# Mutating a nanobody against a DUF1330 protein

The target is a DUF1330 domain-containing protein from Acidimicrobiia. Its binding site combines a helix, neighboring strands and loops, offering both hydrophobic and charged side chains. All structures and binding effects here are computed predictions; none is measured.

Target sequence: MYRSEYVRMPSSNHKGSAQETKAEDMAGYFVLHTKWHTLERLSEYQQGAQEAVAEYGGKFLVYDVRPEVIEGESEHAATVILEFADLETVKAWYNSPGYQKVLQIRLESSEGIGRFVTNSG

Starting nanobody: QVQLQESGGGLVQAGGSLRLSCATSTHLSDDYLMAWFRQAPGKEREFVAVLFLDDGRTDYANSVKNRFTISRDNAKNTVYLQMNSLKPEDTAVYYCAAQDLSGRRLFFGEIKNWGQGTQVTVSS

The predicted pose of the binder on its target:
């Protein structure tokens, strides 16, 4: 039977469009906190990364080079949050030839933590 | 609108020194960075040095590290690039740039505030 999804109805046991209302909860995200210690190749990285993000349909939700630290120790770290259609897509973008071509620039020029994140559906 | 004017370029022998100046049309707040870029004939414009006005942090391209120093004189609205131990490979047009970080974005490819450039030629 059913479940759950419920689904809704009309009337009855019918179920409609309400089941699709949580599509955004299945989005995939790349969350990155970094501190760049050399900016020499920043433009090369940014250009290649933006091209790869666009190729995979990603969006910049957050880019902040001076996020406010309200607890913990993280001075001057930048925060980036990218949104993709789902977790599979963000992983495909990260492992794509286009992004991998410039990834080493960021890894050699900065320190930080990157994570793939999603909501459970 | 901030206007930038470089000066101090010229011809110098290898091993010599020059100091470039970049005068700004108004006092820049601590939300700005100031930077120097250079462009040699046939090459892309490349990063040389940056100074963050909020905490005074600097960074340099590896090719100029320990030879060039970026600094600021707040009283004169001027940023300097001291260039020591110059090499023929430093020959280029040097550009001063400013970027407002109050929007919390840092994209060197989106810098809008550039000077006109000053030629530095280092002879062997």
């Amino acid at each position: 039977m059913y479940r759950s999804e419920y689904v809704r109805m009309p009337s009855s046991n019918h179920k409609g469009s309400a089941q699709e209302t949580k599509a955004e909860d299945m989005a995939g995200y790349f969350v990155l906190h970094t501190k760049w210690h050399t900016l020499e190749r920043l433009s090369e990285y940014q250009q290649g990364a933006q091209e790869a993000v666009a190729e995979y349909g990603g969006k910049f939700l957050v880019y902040d080079v001076r996020p406010e630290v309200i607890e913990g120790e993280s001075e001057h770290a930048a925060t980036v949050i990218l949104e993709f259609a789902d977790l599979e897509t963000v992983k495909a973008w990260y492992n794509s030839p286009g992004y991998q071509k410039v990834l080493q620039i960021r890894l050699e020029s900065s320190e930080g933590i990157g994570r793939f994140v999603t909501n459970s559906g | 609108q901030v206007q930038l004017q470089e000066s101090g370029g010229g011809l110098v022998q290898a091993g010599g020194s020059l100091r470039l100046s970049c005068a700004t049309s108004t006092h820049l707040s601590d939300d700005y960075l100031m930077a120097w870029f250079r462009q040699a004939p046939g090459k892309e414009r490349e990063f040389v040095a940056v100074l963050f006005l909020d905490d005074g942090r600097t960074d340099y391209a590896n090719s100029v590290k320990n030879r060039f120093t970026i600094s600021r004189d707040n009283a004169k609205n001027t940023v300097y690039l001291q260039m020591n131990s110059l090499k023929p490979e430093d020959t280029a047009v040097y550009y001063c740039a400013a970027q407002d970080l109050s929007g919390r974005r840092l994209f060197f490819g989106e810098i809008k505030n550039w000077g006109q450039g000053t030629q530095v030629t280092v002879s062997s």

Numbering is sequential along each chain, rather than by an antibody scheme. Each round mutates the baseline, the best design so far, and only improvements carry forward.

## Round 1: L101Y and F108Y

Is predicted binding preserved, improved, or reduced following L101Y and F108Y?

Result: Reduced. In the baseline's CDR3, Leu101 grazes target Arg66 and Phe108 packs against target Leu39. With two tyrosines, no reliable pose emerges, and neither mutation can be singled out.

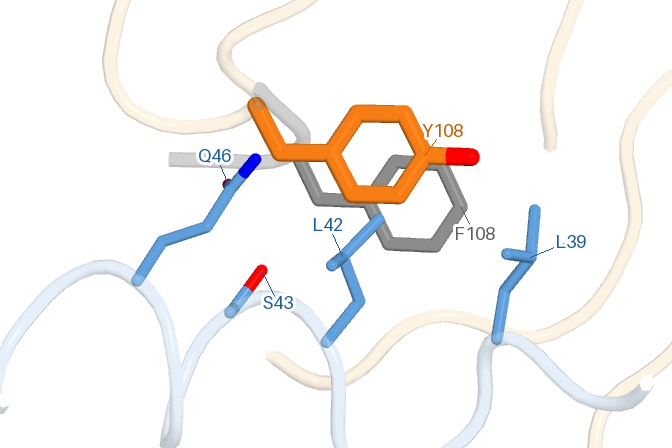
F108Y beside target Leu39, Leu42, Ser43 and Gln46, with the old side chain gray, the new orange and target residues blue. Each close-up shows one of several predicted models, with close polar atoms joined by dashes; some don't hold up in repeat predictions, and the text doesn't count them.

## Round 2: D54Y

Does D54Y reduce predicted binding?

Result: No, it increases it, making this the baseline. In CDR2, Asp54's salt bridge with target Arg66 gives way to tyrosine packing, which may compensate because aromatic rings sit well against arginine. Binder Arg57 gains a hydrogen bond to target Trp36's backbone, while binder Phe47 leaves target Leu39.

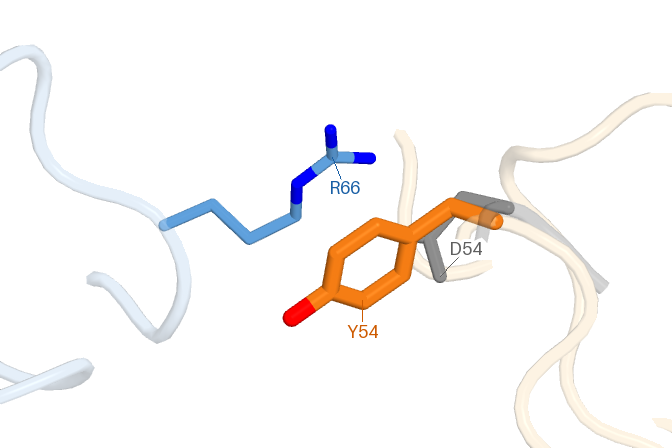
D54Y beside target Arg66.

## Round 3: V50T

Is V50T expected to let the binder engage the target more strongly?

Result: No, about as strongly, so Val50 stays. Both valine and the similarly sized threonine only brush target Leu39 from CDR2, which may explain the tolerance. Binder Arg57 loses its bond to target Trp36.

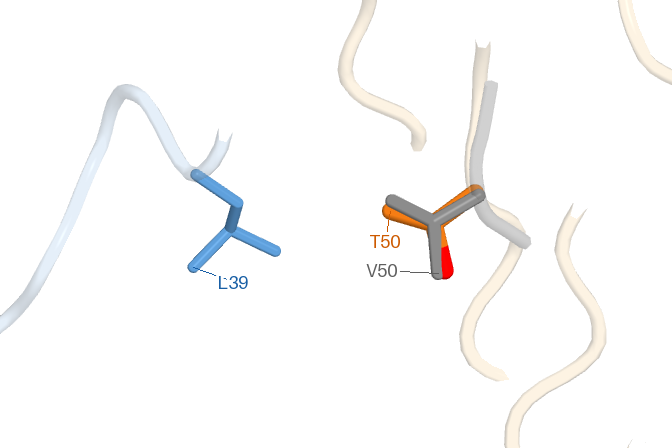
V50T beside target Leu39.

## Round 4: R104V

Is modelled binding preserved, improved, or reduced following R104V?

Result: Greatly reduced. Arg104 in CDR3 packs and forms a salt bridge with target Asp64, and hydrogen-bonds to the backbones of target Val65 and Arg66. Valine yields no dependable pose, probably because it lacks arginine's reach and charge.

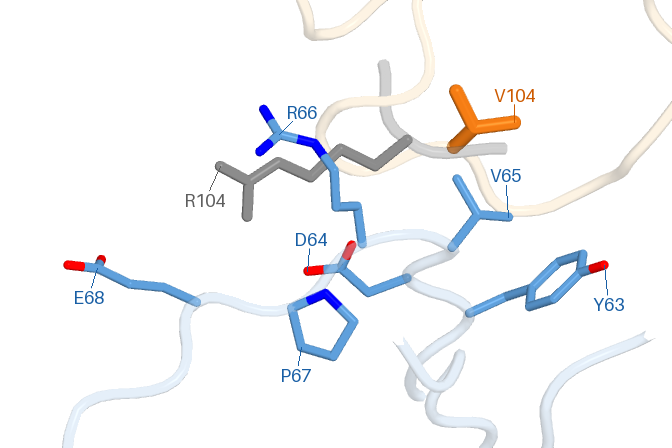
R104V beside target Asp64, Val65, Arg66 and Glu68.

## Round 5: F52W

Does F52W reduce computed binding?

Result: Yes, sharply. Phe52 in CDR2 rests against target Leu39. Tryptophan leaves the complex without a credible pose, suggesting that its larger ring system does not fit.

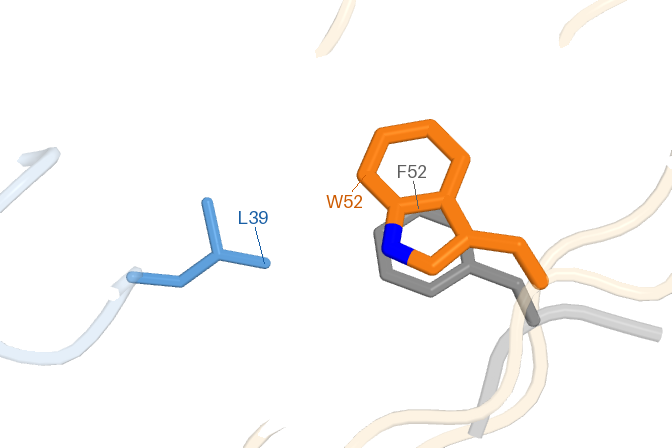
F52W beside target Leu39.

## Round 6: R104S

Is R104S predicted to strengthen engagement with the target?

Result: No, it weakens it greatly, and the pose is uncertain. Serine is polar but cannot replace the salt bridge to target Asp64. Together with valine, it suggests that binder position 104 needs length and positive charge.

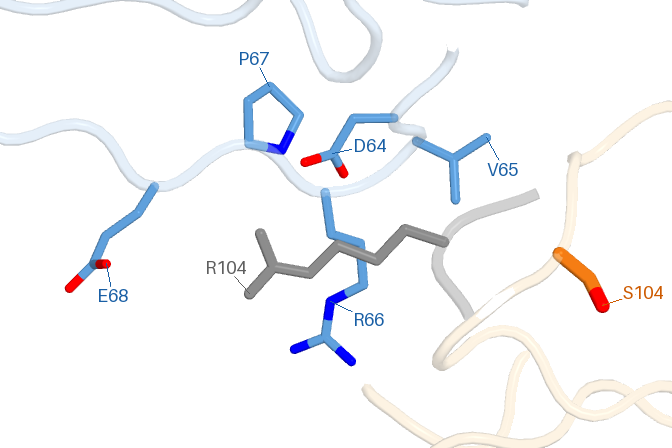
R104S, laid onto the baseline's pose, beside target Asp64, Val65 and Arg66.

## Round 7: F108V

Is predicted binding preserved, improved, or reduced following F108V?

Result: Reduced. Valine touches target Leu42 instead of Leu39. Binder Phe47 and Val50 now pack against target Leu39, and Arg57 against target Lys35, but binder Phe52 and Asp59 lose their packing and backbone hydrogen bond, respectively, with Leu39. The rearrangement apparently cannot replace the ring.

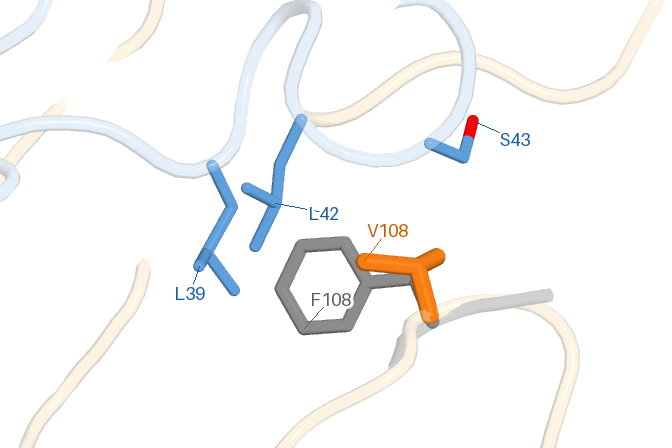
F108V beside target Leu39, Leu42 and Ser43.

## Round 8: F108Y

Does F108Y alone reduce predicted binding?

Result: Yes, severely. Phe108's packing against target Leu39 gives way to an unresolved pose. Tyrosine adds only a hydroxyl, which may be crowded or lack a partner in this hydrophobic spot.

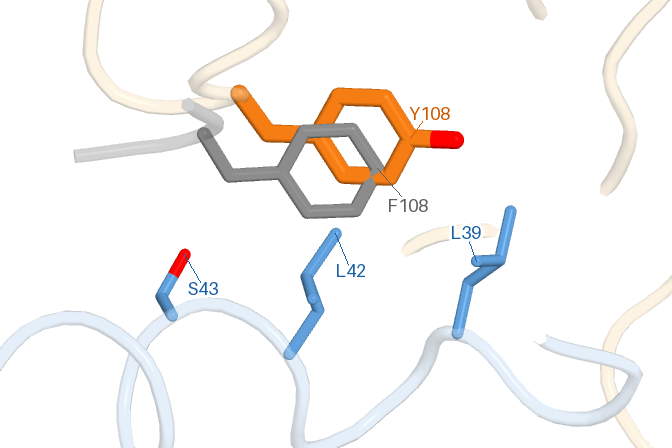
F108Y beside target Leu39, Leu42 and Ser43.

## Round 9: D59E

Is D59E expected to let the binder engage more strongly?

Result: No, less strongly. Asp59 in CDR2 packs against target Leu39 and hydrogen-bonds to its backbone. Glutamate touches target His37 and Leu39 but loses that bond, perhaps leaving its charge poorly placed. Binder Phe47 replaces Phe52 against Leu39.

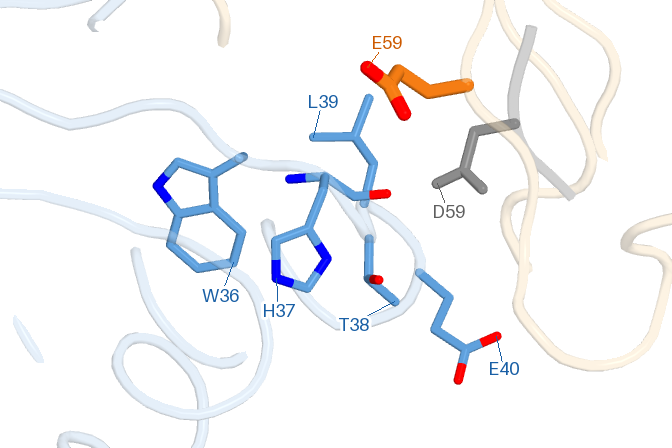
D59E beside target His37, Thr38 and Leu39.

## Round 10: F107Y

Is computed binding preserved, improved, or reduced following F107Y?

Result: Improved, and Tyr107 joins the baseline. Both rings pack against target Gln46 and Tyr63 from CDR3. A hydroxyl may suit these partly polar surroundings, though the unchanged contacts do not explain the gain.

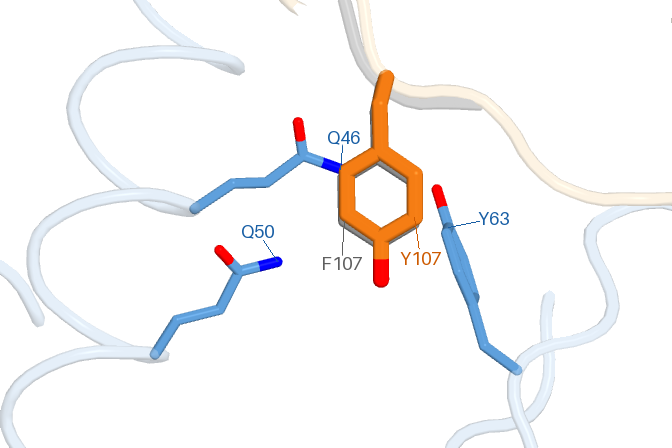
F107Y beside target Gln46, Gln50 and Tyr63.

## Round 11: L106I and Y107L

Do L106I and Y107L reduce predicted binding?

Result: Yes, greatly, with no trustworthy pose. Leu106 in CDR3 packs against target Leu42, its backbone hydrogen-bonding to target Gln46 and Tyr63, which Tyr107 also touches. Isoleucine's branching, the lost ring, or both could disturb this fit.

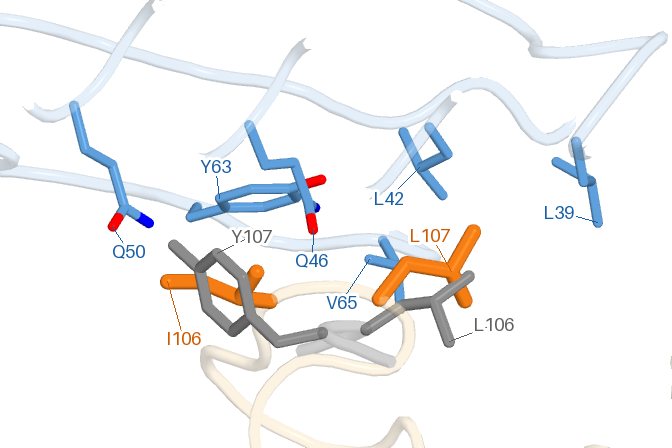
L106I and Y107L beside target Leu42, Gln46 and Tyr63.

## Round 12: D31R

Is D31R predicted to strengthen engagement with the target?

Result: No, it weakens it. Asp31 in CDR1 forms a salt bridge with target Arg66, whereas arginine makes only glancing contact. Replacing attraction with like charges probably accounts for the loss.

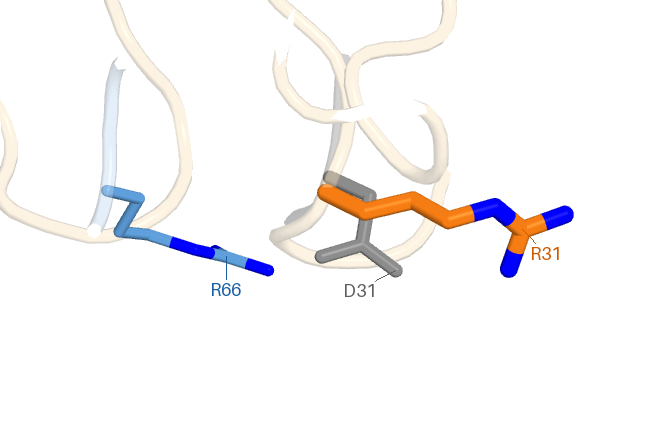
D31R beside target Arg66.

## Round 13: Q99M

Is modelled binding preserved, improved, or reduced following Q99M?

Result: Improved, so Met99 enters the baseline. Neither side chain at this CDR3 position contacts the target consistently. Methionine might support the loop from within, but the contacts offer no explanation.

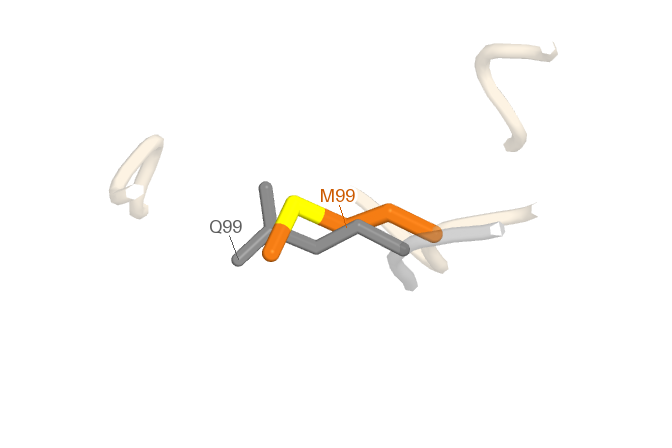
Q99M, with no target residue close enough to draw.

## Round 14: D31N and F52L

Do D31N and F52L reduce computed binding?

Result: Yes, substantially. Neutral Asn31 trades the salt bridge with target Arg66 for a hydrogen bond, and the smaller Leu52 only skims target Leu39. Either change could contribute.

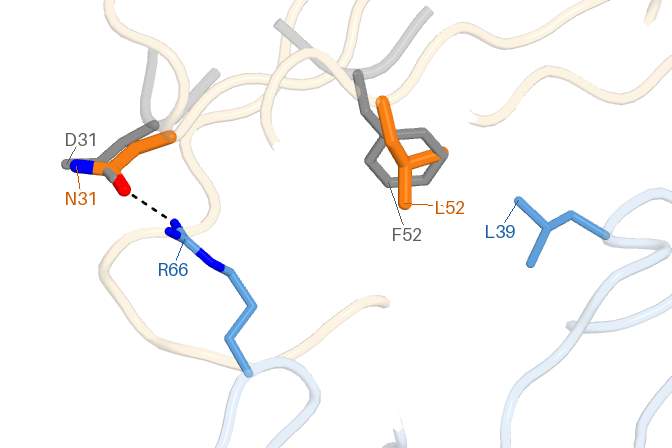
D31N and F52L with target Arg66 and Leu39.

## Round 15: Y54D and D59I

Are Y54D and D59I expected to let the binder engage more strongly?

Result: Yes, more strongly, and both enter the baseline. Asp54 restores the salt bridge with target Arg66 while keeping the packing. Ile59 gives up the hydrogen bond to target Leu39 but packs against His37 as well as Thr38 and Leu39, a surface that may suit a hydrophobic side chain.

In the binder's framework, Phe47 regains target Leu39, Tyr60's backbone bonds to target Thr38, and Asn62 packs against that threonine. Binder Phe52 and Arg57 lose their contacts with target Leu39 and Trp36, respectively. The credit belongs to the pair.

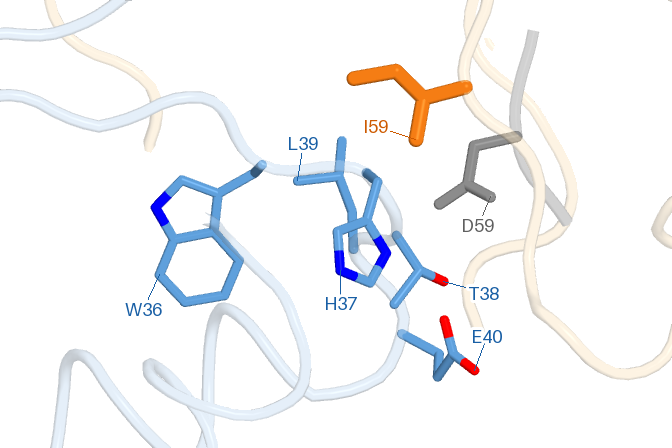
D59I beside target His37, Thr38 and Leu39.

## Round 16: V50P and I59R

Is predicted binding preserved, improved, or reduced following V50P and I59R?

Result: Greatly reduced, without a convincing pose. Val50 grazes target Leu39, while Ile59 covers target His37, Thr38 and Leu39. Proline may distort the binder's backbone and arginine may be too long or charged here; their effects cannot be separated.

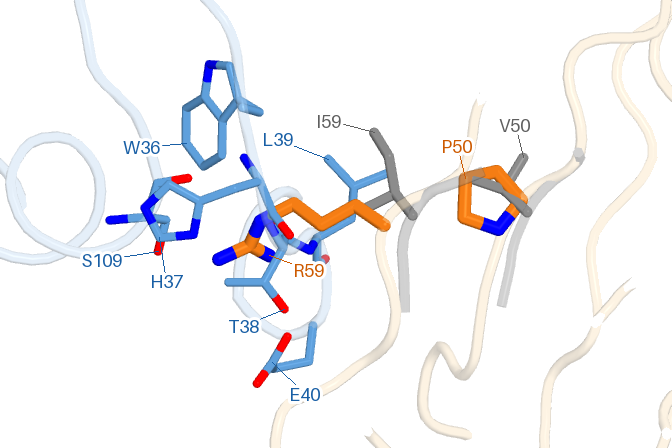
V50P and I59R, laid onto the baseline's pose, beside target His37, Thr38 and Leu39.

## Round 17: R105V

Does R105V reduce modelled binding?

Result: Yes. Valine keeps this CDR3 position's packing against target Tyr63, but two baseline hydrogen bonds disappear: binder Lys65 to target His37's backbone, and binder Tyr107 to target Gln50. Arginine may help position the wider interface.

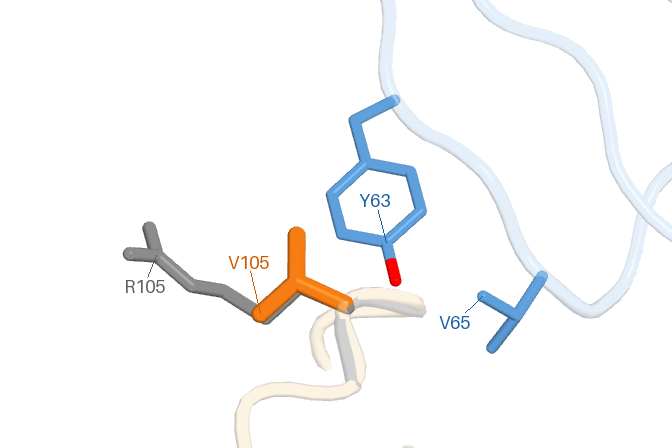
R105V beside target Tyr63 and Val65.

## Round 18: F108Y

Is F108Y predicted to strengthen engagement in the current baseline?

Result: No, it weakens it greatly. Phe108 now packs against both target Leu39 and Leu42, and tyrosine again produces no reliable pose. The hydroxyl seems poorly suited to these leucines.

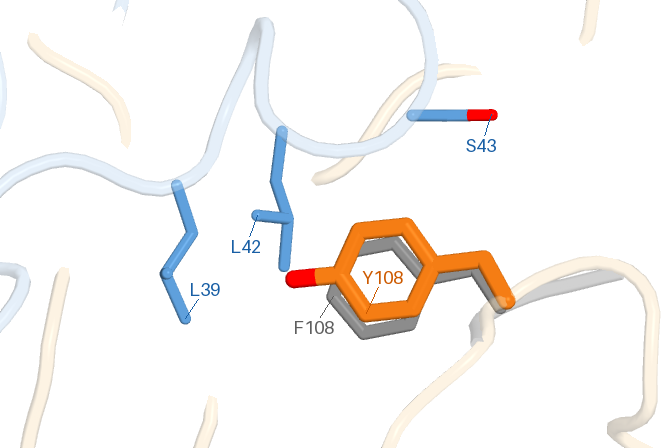
F108Y beside target Leu39, Leu42 and Ser43.

## The best design

The round 15 design is best overall, with a confidently modelled interface and far better predicted binding than the start. It carries D59I, Q99M and F107Y, with position 54 back to aspartate.

Final nanobody: QVQLQESGGGLVQAGGSLRLSCATSTHLSDDYLMAWFRQAPGKEREFVAVLFLDDGRTIYANSVKNRFTISRDNAKNTVYLQMNSLKPEDTAVYYCAAMDLSGRRLYFGEIKNWGQGTQVTVSS

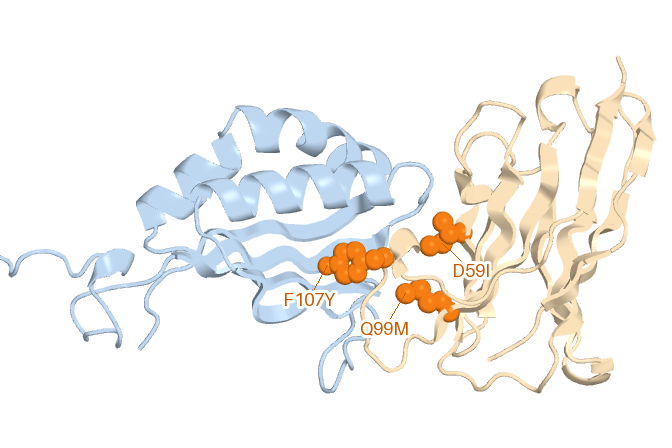
The final complex, with the target pale blue, the binder pale orange and side chains that differ from the start as orange spheres.

## What this target wants

The predictions favor complementary charges: binder Arg104 reaching target Asp64 and Glu68, and binder Asp31 facing target Arg66. Binder position 54 can meet Arg66 with aspartate or tyrosine.

They also favor hydrophobic cover for target Leu39 and Leu42, supplied by binder Phe47, Ile59, Leu106 and Phe108. Binder Arg105 and Tyr107 sit against target Tyr63, with Tyr107 also bonding to target Gln50. Met99 helps without steady contact, and Phe52 is best retained although its packing comes and goes.

In the binder, the predictions argue against short, neutral residues at 104, tyrosine or valine at 108, valine at 105, tryptophan at 52, glutamate at 59 and positive charge at 31.